User: The sulfurtransferase SufU presents a surface crowded with carboxylates, mixed with a few basic and hydrophobic side chains. Covering charged groups costs them their water, so what can a nanobody offer in return?

The target sequence is: MDLSDIYTELIMEHNSSSRNKRHIDRPNMVLKGRNPSCGDEIEIELKVEDNVVKDAAFTGVGCAISQASTSMMIDLIKEKPVSEVEDLINTFLGMIKREITDDEKLEVLDEAAALKNISNMPARVKCAVLSWHTLDDGLKDKE

The starting nanobody is: EVQLVESGGGVVQPGGSLRLSCVASRIKSKLGSMAWYRQTPGNQRDWLATIRGDGSAYYADSVKGRFTVSRDNAKNTVYLQMNSLRPEDTALYYCRDLVRGYWGQGTLVTVSS

Computed backbone of the complex, before any changes:
């Protein structure tokens, strides 16, 4: 995928905004993800109460795509039940693997659906999925 | 497929205000994140503001504090309130469906004395 008009604009907006790149007050889940290939290192902070993601944010370093993808994920999961968050993760990862191609099914991903064509760029895929896998692993390990 | 129609453009003096509307039709599901852009002749479209389905919004630095985006989900309509307008705000203004990628046709705003 070329960094064309819509991807460039969304990536720049999310990377320039600090709304999701912050620490939250008294997180009860802190998840770390690392992609040595690109040097990406992210930390996702969550406040999960009554099986709802009440707040979420991230910190760390990485390429523009990993940062923007993480920011889009944060926007998407806030105020959602954990079960819905798990469904969103599966939908996003299915989109990247080209297992889910139906545009109506992908509407739940909101802005993150714009990353659909990154599946054509294997080197970029790891950047795009890092935070989603990090969250997936963390939610499965919660008990 | 989704169809977007902007309206509310016109001629206004510097310091004035305009409110733009973007009405979405032919939607089978709910309207997700929407954005406003503007374009001057010979230039690329510039992002101005985004509003999510839940009403949360964020803005480009160039318009923060002067422009406000809002939505009425019952009417599938997004608004851009533009205050303290300047001659450099003169442009063709577009809304965009960020989920499906569709653009509106644009509405012209001219700020001149």
């Amino acid at each position: 995928m070329d960094l064309s008009d819509i991807y460039t604009e969304l990536i720049m907006e999310h990377n320039s905004s600090s709304r999701n790149k912050r620490h939250i007050d008294r997180p009860n889940m802190v998840l770390k993800g690392r992609n040595p290939s690109c040097g990406d290192e992210i930390e996702i902070e969550l406040k999960v109460e009554d099986n709802v993601v009440k707040d979420a944010a991230f910190t760390g370093v990485g390429c523009a795509i990993s940062q923007a993808s993480t920011s889009m994920m944060i926007d998407l999961i806030k105020e959602k039940p954990v079960s819905e968050v798990e469904d969103l993760i599966n939908t996003f990862l299915g989109m990247i693997k080209r297992e889910i191609t139906d545009d109506e099914k992908l509407e739940v991903l909101d802005e993150a659906a714009a990353l659909k064509n990154i599946s054509n760029m294997p080197a970029r895929v790891k950047c795009a999925v890092l935070s989603w896998h990090t969250l997936d692993d963390g939610l499965k390990d919660k008990e | 497929e989704v169809q977007l129609v902007e309206s509310g453009g016109g001629v206004v003096q510097p310091g004035g205000s305009l409110r733009l509307s973007c009405v979405a039709s032919r939607i089978k599901s709910k309207l997700g994140s929407m954005a406003w852009y503007r374009q001057t002749p010979g230039n690329q479209r510039d992002w101005l503001a985004t509003i999510r389905g839940d009403g949360s919004a964020y803005y480009a630095d160039s318009v923060k504090g002067r422009f406000t985006v809002s939505r009425d989900n019952a009417k599938n309509t997004v608004y851009l309130q533009m205050n303290s307008l300047r001659p450099e705000d003169t442009a063709l203004y577009y809304c965009r469906d960020l989920v499906r990628g569709y653009w509106g046709q644009g509405t012209l705003v001219t700020v001149s004395s």

Expert: It can offer opposite charges, hydrogen bonds or close packing, depending on the position. All structures and effects on binding here come from computation, with none measured. Numbering is sequential along each chain, without an antibody scheme.

At the start, the binder's Ser29 and Ser33 in CDR1 hydrogen-bond to target Glu107 and Asp110, respectively. CDR2 reaches target Arg19, Asp75, Asp110 and Glu111. CDR3 spans target Ile6, Glu9, Leu10, Glu107, Asp110 and Glu111, while the framework meets target Glu9 and Glu13. Each mutant is compared with the parent, the best design so far.

User: What does Y58H do in the binder's CDR2?

Expert: The mutant ranks worse. Tyr58 hydrogen-bonds to target Arg19 and Glu111 and rests against Arg19. The shorter histidine may be unable to bridge them, though the mutant has no reliable pose to confirm this.

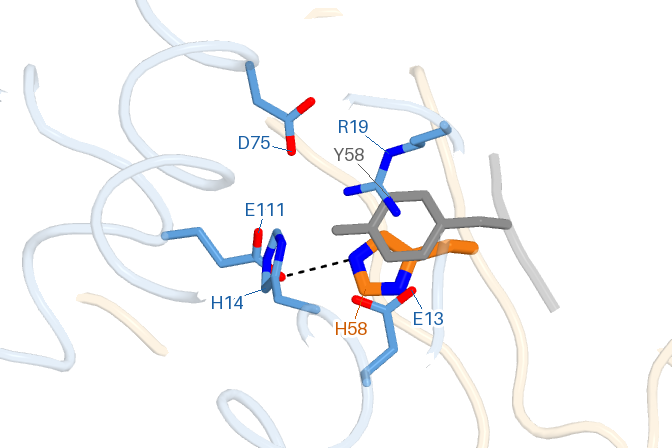
Y58H near target Arg19 and Glu111, with the old side chain gray, the new one orange and target residues blue. In every panel, a dashed line is a polar contact in that particular model; the text goes by what most predictions agree on, which may be fewer bonds.

User: And V99Q, in CDR3?

Expert: Predicted affinity falls sharply. Val99 lies against target Glu107 and Asp110. The glutamine mutant cannot be placed with confidence, but a longer, polar side chain plausibly fits poorly where a compact hydrophobic one sits.

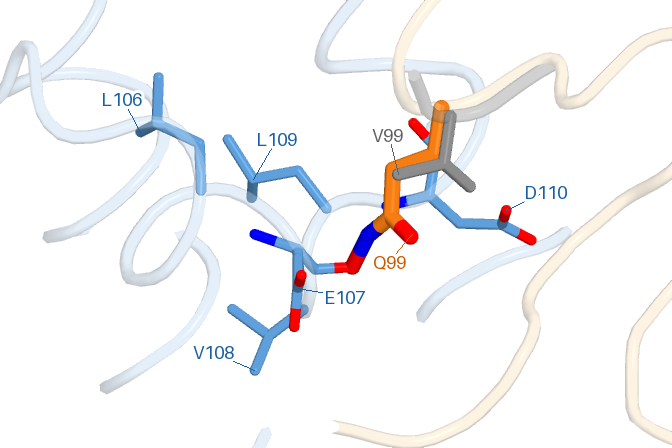
V99Q beside target Glu107 and Asp110.

User: How does R52Y fare in CDR2?

Expert: It ranks far lower. Arg52 forms a salt bridge with target Asp110, packs against Asp75 and hydrogen-bonds to its backbone. The mutant's pose is uncertain; a rigid aromatic ring may not fit the space that a flexible chain occupies.

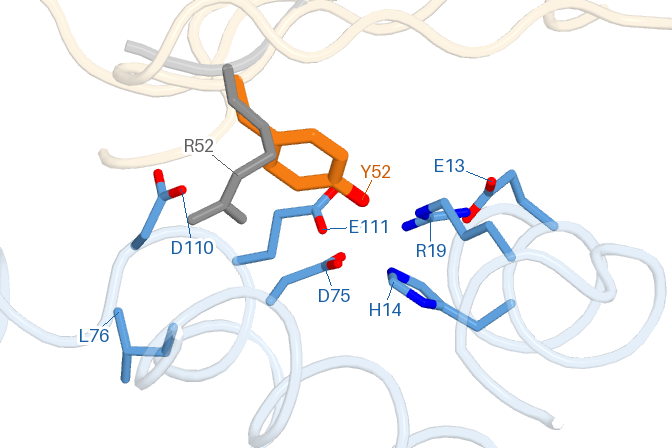
R52Y laid onto the parent's pose, near target Asp75 and Asp110.

User: What about L98R in CDR3?

Expert: The modelled interface improves greatly, and this becomes the parent. Leu98 packs against target Ile6, Leu10 and Glu111. Arginine keeps the packing on Glu111 and forms salt bridges with Glu13 and Glu111. It probably compensates carboxylates that leucine could only cover.

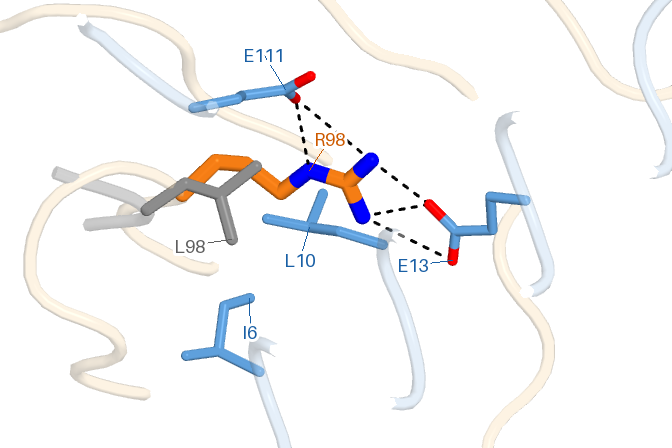
L98R among target Ile6, Leu10, Glu13 and Glu111.

User: Suppose G32I in CDR1 is combined with R98F.

Expert: The pair comes out behind in the prediction. Ile32 presses on target Asp110, which glycine only grazes. Phe98 packs against target Leu3, Ile6 and Glu111 but gives up arginine's salt bridges. The binder shifts, and its Ser29 loses the hydrogen bond to target Glu107. The missing charge is a plausible cause, but this mutant cannot separate the substitutions.

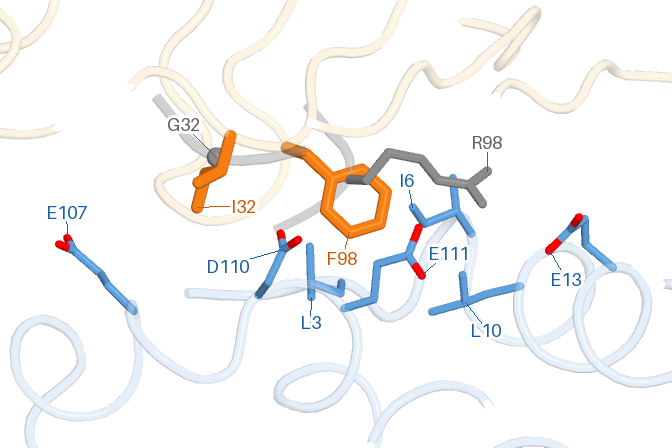
G32I and R98F with target Leu3, Ile6, Glu13, Asp110 and Glu111.

User: What happens with S56R in CDR2?

Expert: Predicted affinity rises, and Arg56 is carried forward. Ser56 has no consistent target contact, whereas arginine reaches the backbone of target Asp75 with a hydrogen bond. Binder Tyr58 also trades its hydrogen bond to target Arg19 for one to Asp75. These changes apparently outweigh bringing positive charge near target Lys78 and Lys80.

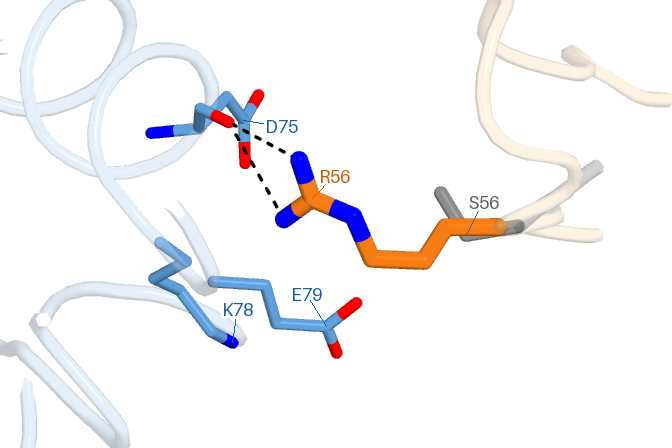
S56R near target Asp75, Lys78 and Glu79.

User: Does V99I make a difference?

Expert: It ranks about level, so the parent stays. Isoleucine sits against target Asp110 just as valine does, and binder Tyr102 picks up a contact with target Met1. The position seems to tolerate an extra carbon on a similarly branched, nonpolar side chain.

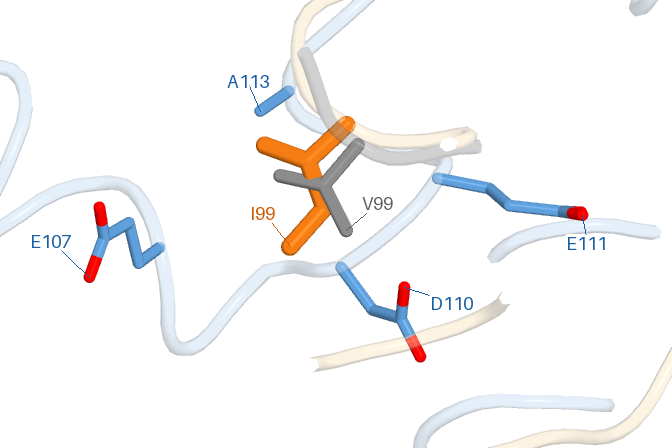
V99I beside target Glu107, Asp110 and Glu111.

User: How about G53R and Y58L together in CDR2?

Expert: Predicted affinity is essentially unchanged, and neither is kept. Gly53 has no lasting contact, while Arg53 lies along target Glu107, Val108 and Asp110, its backbone hydrogen-bonding to Asp110. Binder Asp54 gains a salt bridge with target Lys80. Leu58 still packs on target Arg19 but loses the hydrogen bond to Asp75, so gains and losses may cancel.

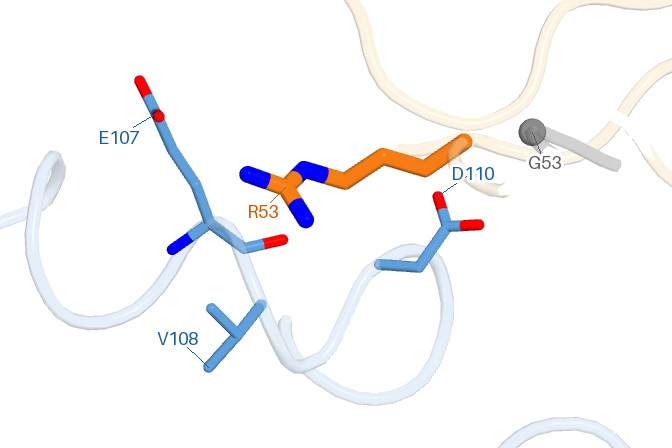
G53R with target Glu107, Val108 and Asp110.

User: And Y58L alone?

Expert: That ranks lower. Leucine again keeps the packing on target Arg19 but has no hydroxyl for Asp75, and a new backbone hydrogen bond from binder Gly53 to target Asp110 seems insufficient to compensate. The comparison suggests that Arg53 offsets a real cost in the previous mutant.

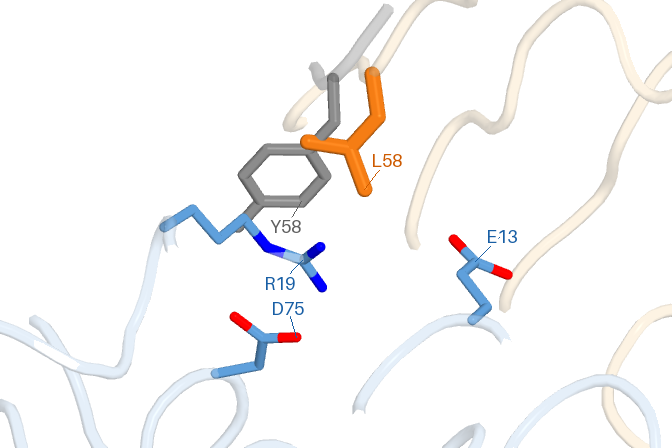
Y58L near target Glu13, Arg19 and Asp75.

User: What does K28Q do in CDR1?

Expert: The ranking hardly moves, and the parent keeps lysine. Lys28 only brushes target Glu104, and glutamine finds no stable partner. Charge at this edge of the interface appears to contribute little.

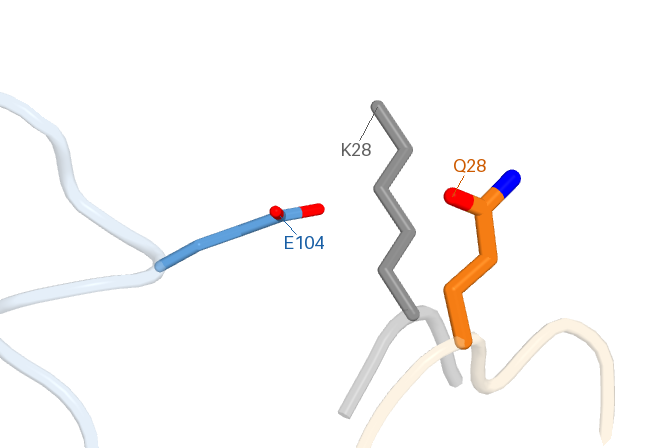
K28Q near target Glu104.

User: What about R98F by itself?

Expert: The modelled interface deteriorates badly. In this parent, Arg98 forms salt bridges with target Glu9, Glu13 and Glu111. Phenylalanine replaces them with packing on Leu10 and Glu111, while binder Tyr37 and Tyr58 lose hydrogen bonds to target Glu9 and Asp75, respectively. Hydrophobic contact looks like a poor exchange for charge pairing here.

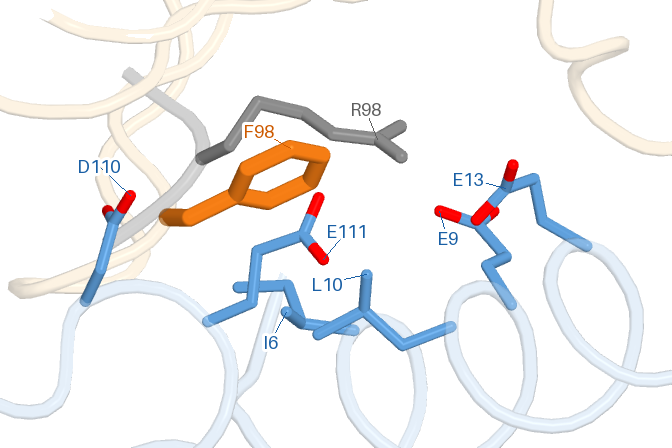
R98F among target Glu9, Leu10, Glu13 and Glu111.

User: And R98K?

Expert: It comes out roughly even in the prediction, so arginine stays. Lysine keeps only the salt bridge to target Glu13 and packs against Ile6. This suggests that a positive charge within the acidic cluster matters more than arginine's exact set of partners.

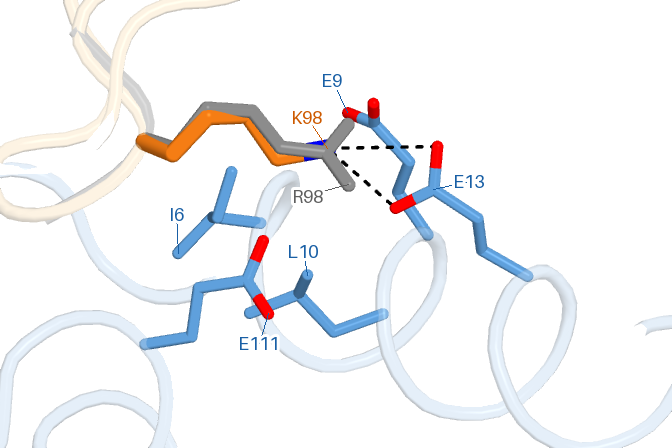
R98K among target Ile6, Glu9, Glu13 and Glu111.

User: What if R52M is paired with Y58L?

Expert: This mutant ranks higher and becomes the parent. Met52 keeps the packing on target Asp75 but gives up the salt bridge to Asp110, and Leu58 only skims target Arg19 and Asp75. The binder settles differently: its Ser33 gains a hydrogen bond to target Glu111, and its Tyr37 switches from target Glu9 to Glu13.

Since Y58L alone ranks worse, Met52 appears responsible for the gain, at least alongside Leu58. Its slim, flexible chain may permit the new pose.

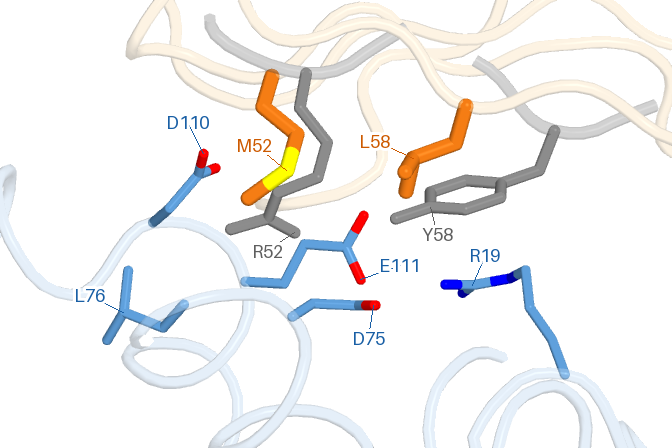
R52M and Y58L with target Arg19, Asp75, Asp110 and Glu111.

User: How do S29N in CDR1 and G101V in CDR3 fare together?

Expert: They come out far behind in the prediction. Ser29 hydrogen-bonds to target Glu107, whereas asparagine merely grazes Asp103, Glu104 and Glu107. Position 101 stays marginal, moving from target Tyr7 to Asp5. Binder Ser33 and Val99 lose their hold on target Glu111, and binder Arg98 approaches the like charge of target Arg19. Either substitution could be responsible.

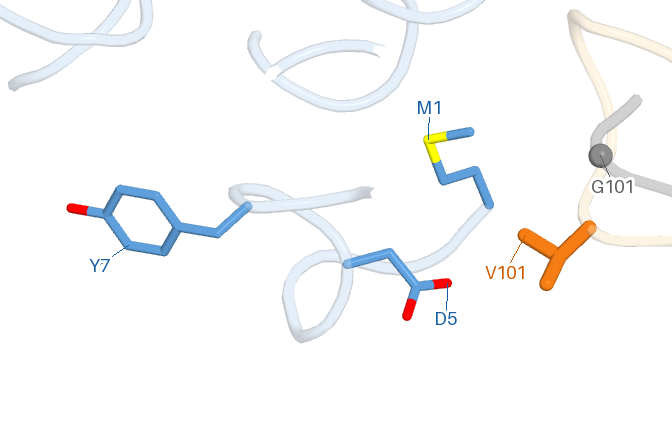
G101V near target Met1, Asp5 and Tyr7.

User: What does V99F do?

Expert: It ranks much worse. Val99 packs on target Asp110 and Glu111, while phenylalanine spreads over Leu106, Glu107, Asp110 and Ala113. Meanwhile, binder Ser33 loses its hydrogen bond to target Glu111, and binder Gly53 its backbone bond to Asp110. The ring probably makes room for itself at the expense of neighbouring contacts.

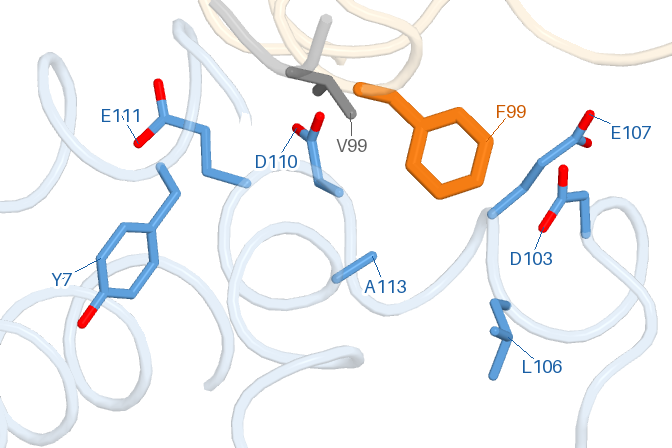
V99F among target Leu106, Glu107, Asp110 and Ala113.

User: And G32D with G101A?

Expert: Predicted affinity drops steeply. The glycines at 32 and 101 lightly touch target Asp110 and Tyr7, respectively, and no dependable pose emerges for the mutant. Asp32 might repel the target's carboxylates, or either loop might need glycine's backbone freedom; the effects cannot be separated.

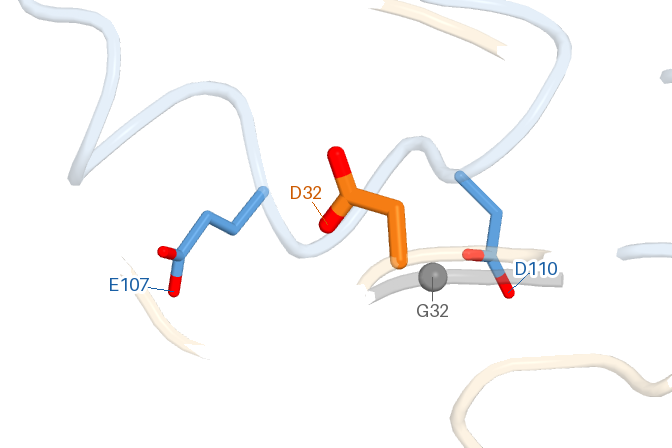
G32D near target Glu107 and Asp110.

User: What happens with R98L, restoring the starting residue?

Expert: The mutant ranks far lower. Here Arg98 forms salt bridges with target Glu13 and Glu111, and its backbone hydrogen-bonds to target Tyr7. The leucine mutant's placement is unreliable, but the result fits a continuing need for positive charge at this position.

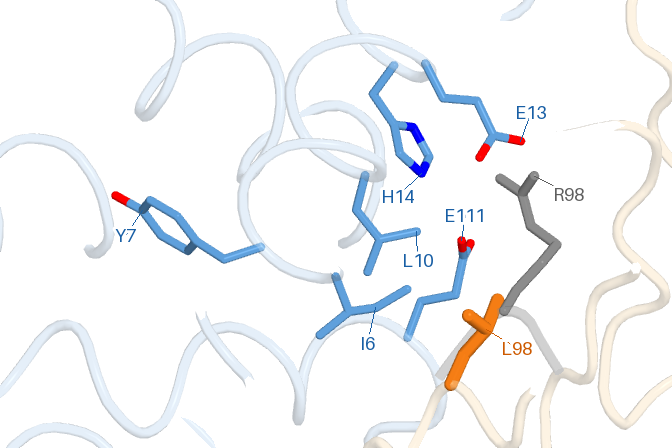
R98L among target Tyr7, Leu10, Glu13 and Glu111.

User: How about D97G and V99M in CDR3?

Expert: The modelled interface deteriorates markedly. Asp97 has only a glancing contact with target Tyr7, and Val99 packs on target Asp110 and Glu111; neither replacement holds a steady contact. Binder Ser33 also loses its hydrogen bond to target Glu111. Glycine may loosen the loop or methionine may fit poorly, and neither is tested alone.

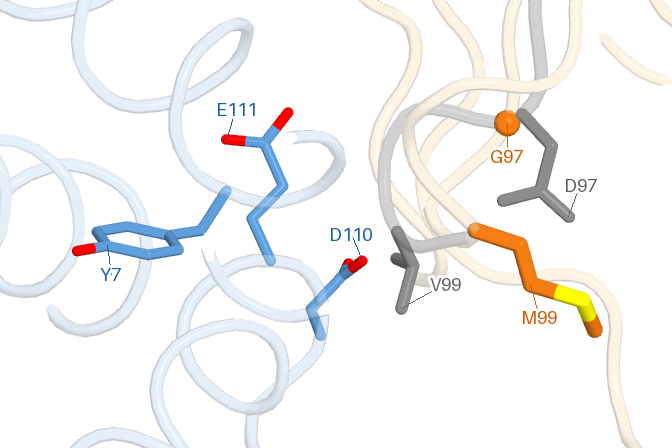
D97G and V99M near target Tyr7, Asp110 and Glu111.

User: Which design ranks highest overall?

Expert: The one carrying R52M, S56R, Y58L and L98R. It ranks far better than the start, and its interface is predicted with confidence.

Its sequence is: EVQLVESGGGVVQPGGSLRLSCVASRIKSKLGSMAWYRQTPGNQRDWLATIMGDGRALYADSVKGRFTVSRDNAKNTVYLQMNSLRPEDTALYYCRDRVRGYWGQGTLVTVSS

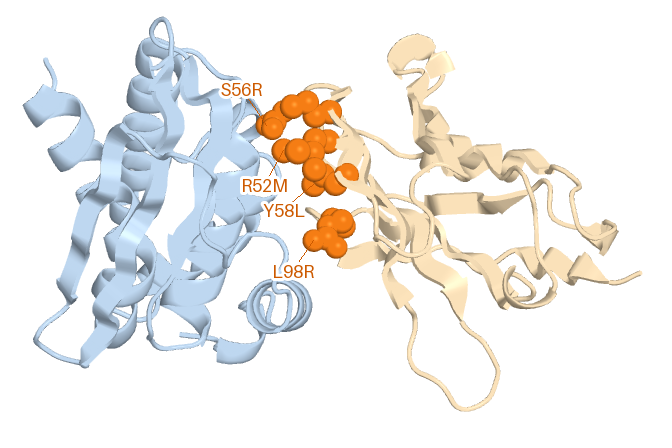
The whole final complex, with the target pale blue, the binder pale orange and side chains that differ from the start as orange spheres.

User: So what does this target want from a binder?

Expert: The predictions favor a long, positively charged side chain at binder position 98, arginine or lysine, facing target Glu13 and Glu111. Binder Arg96 accompanies it, pairing with target Glu9 and Glu13. Position 99 is best kept compact, branched and nonpolar, with valine or isoleucine against target Asp110.

In CDR2, they favor Arg56, which in the final model hydrogen-bonds to the backbone of target Asp75, Leu76 and Lys78, beside a salt bridge from binder Asp54 to target Lys80. Position 52 suits a flexible chain against target Asp75, with methionine favored in combination with Leu58. Binder hydroxyls complete the modelled interface, though none of these is tested alone: Ser29 meets target Glu107, Ser33 meets Asp110 and Glu111, and Tyr37 meets Glu13.

The predictions argue against leucine or phenylalanine at 98, glutamine or phenylalanine at 99, tyrosine at 52, and replacing Tyr58 on its own with histidine or leucine. The glycines at 32 and 101 are safest left in place, although that evidence comes only from paired substitutions.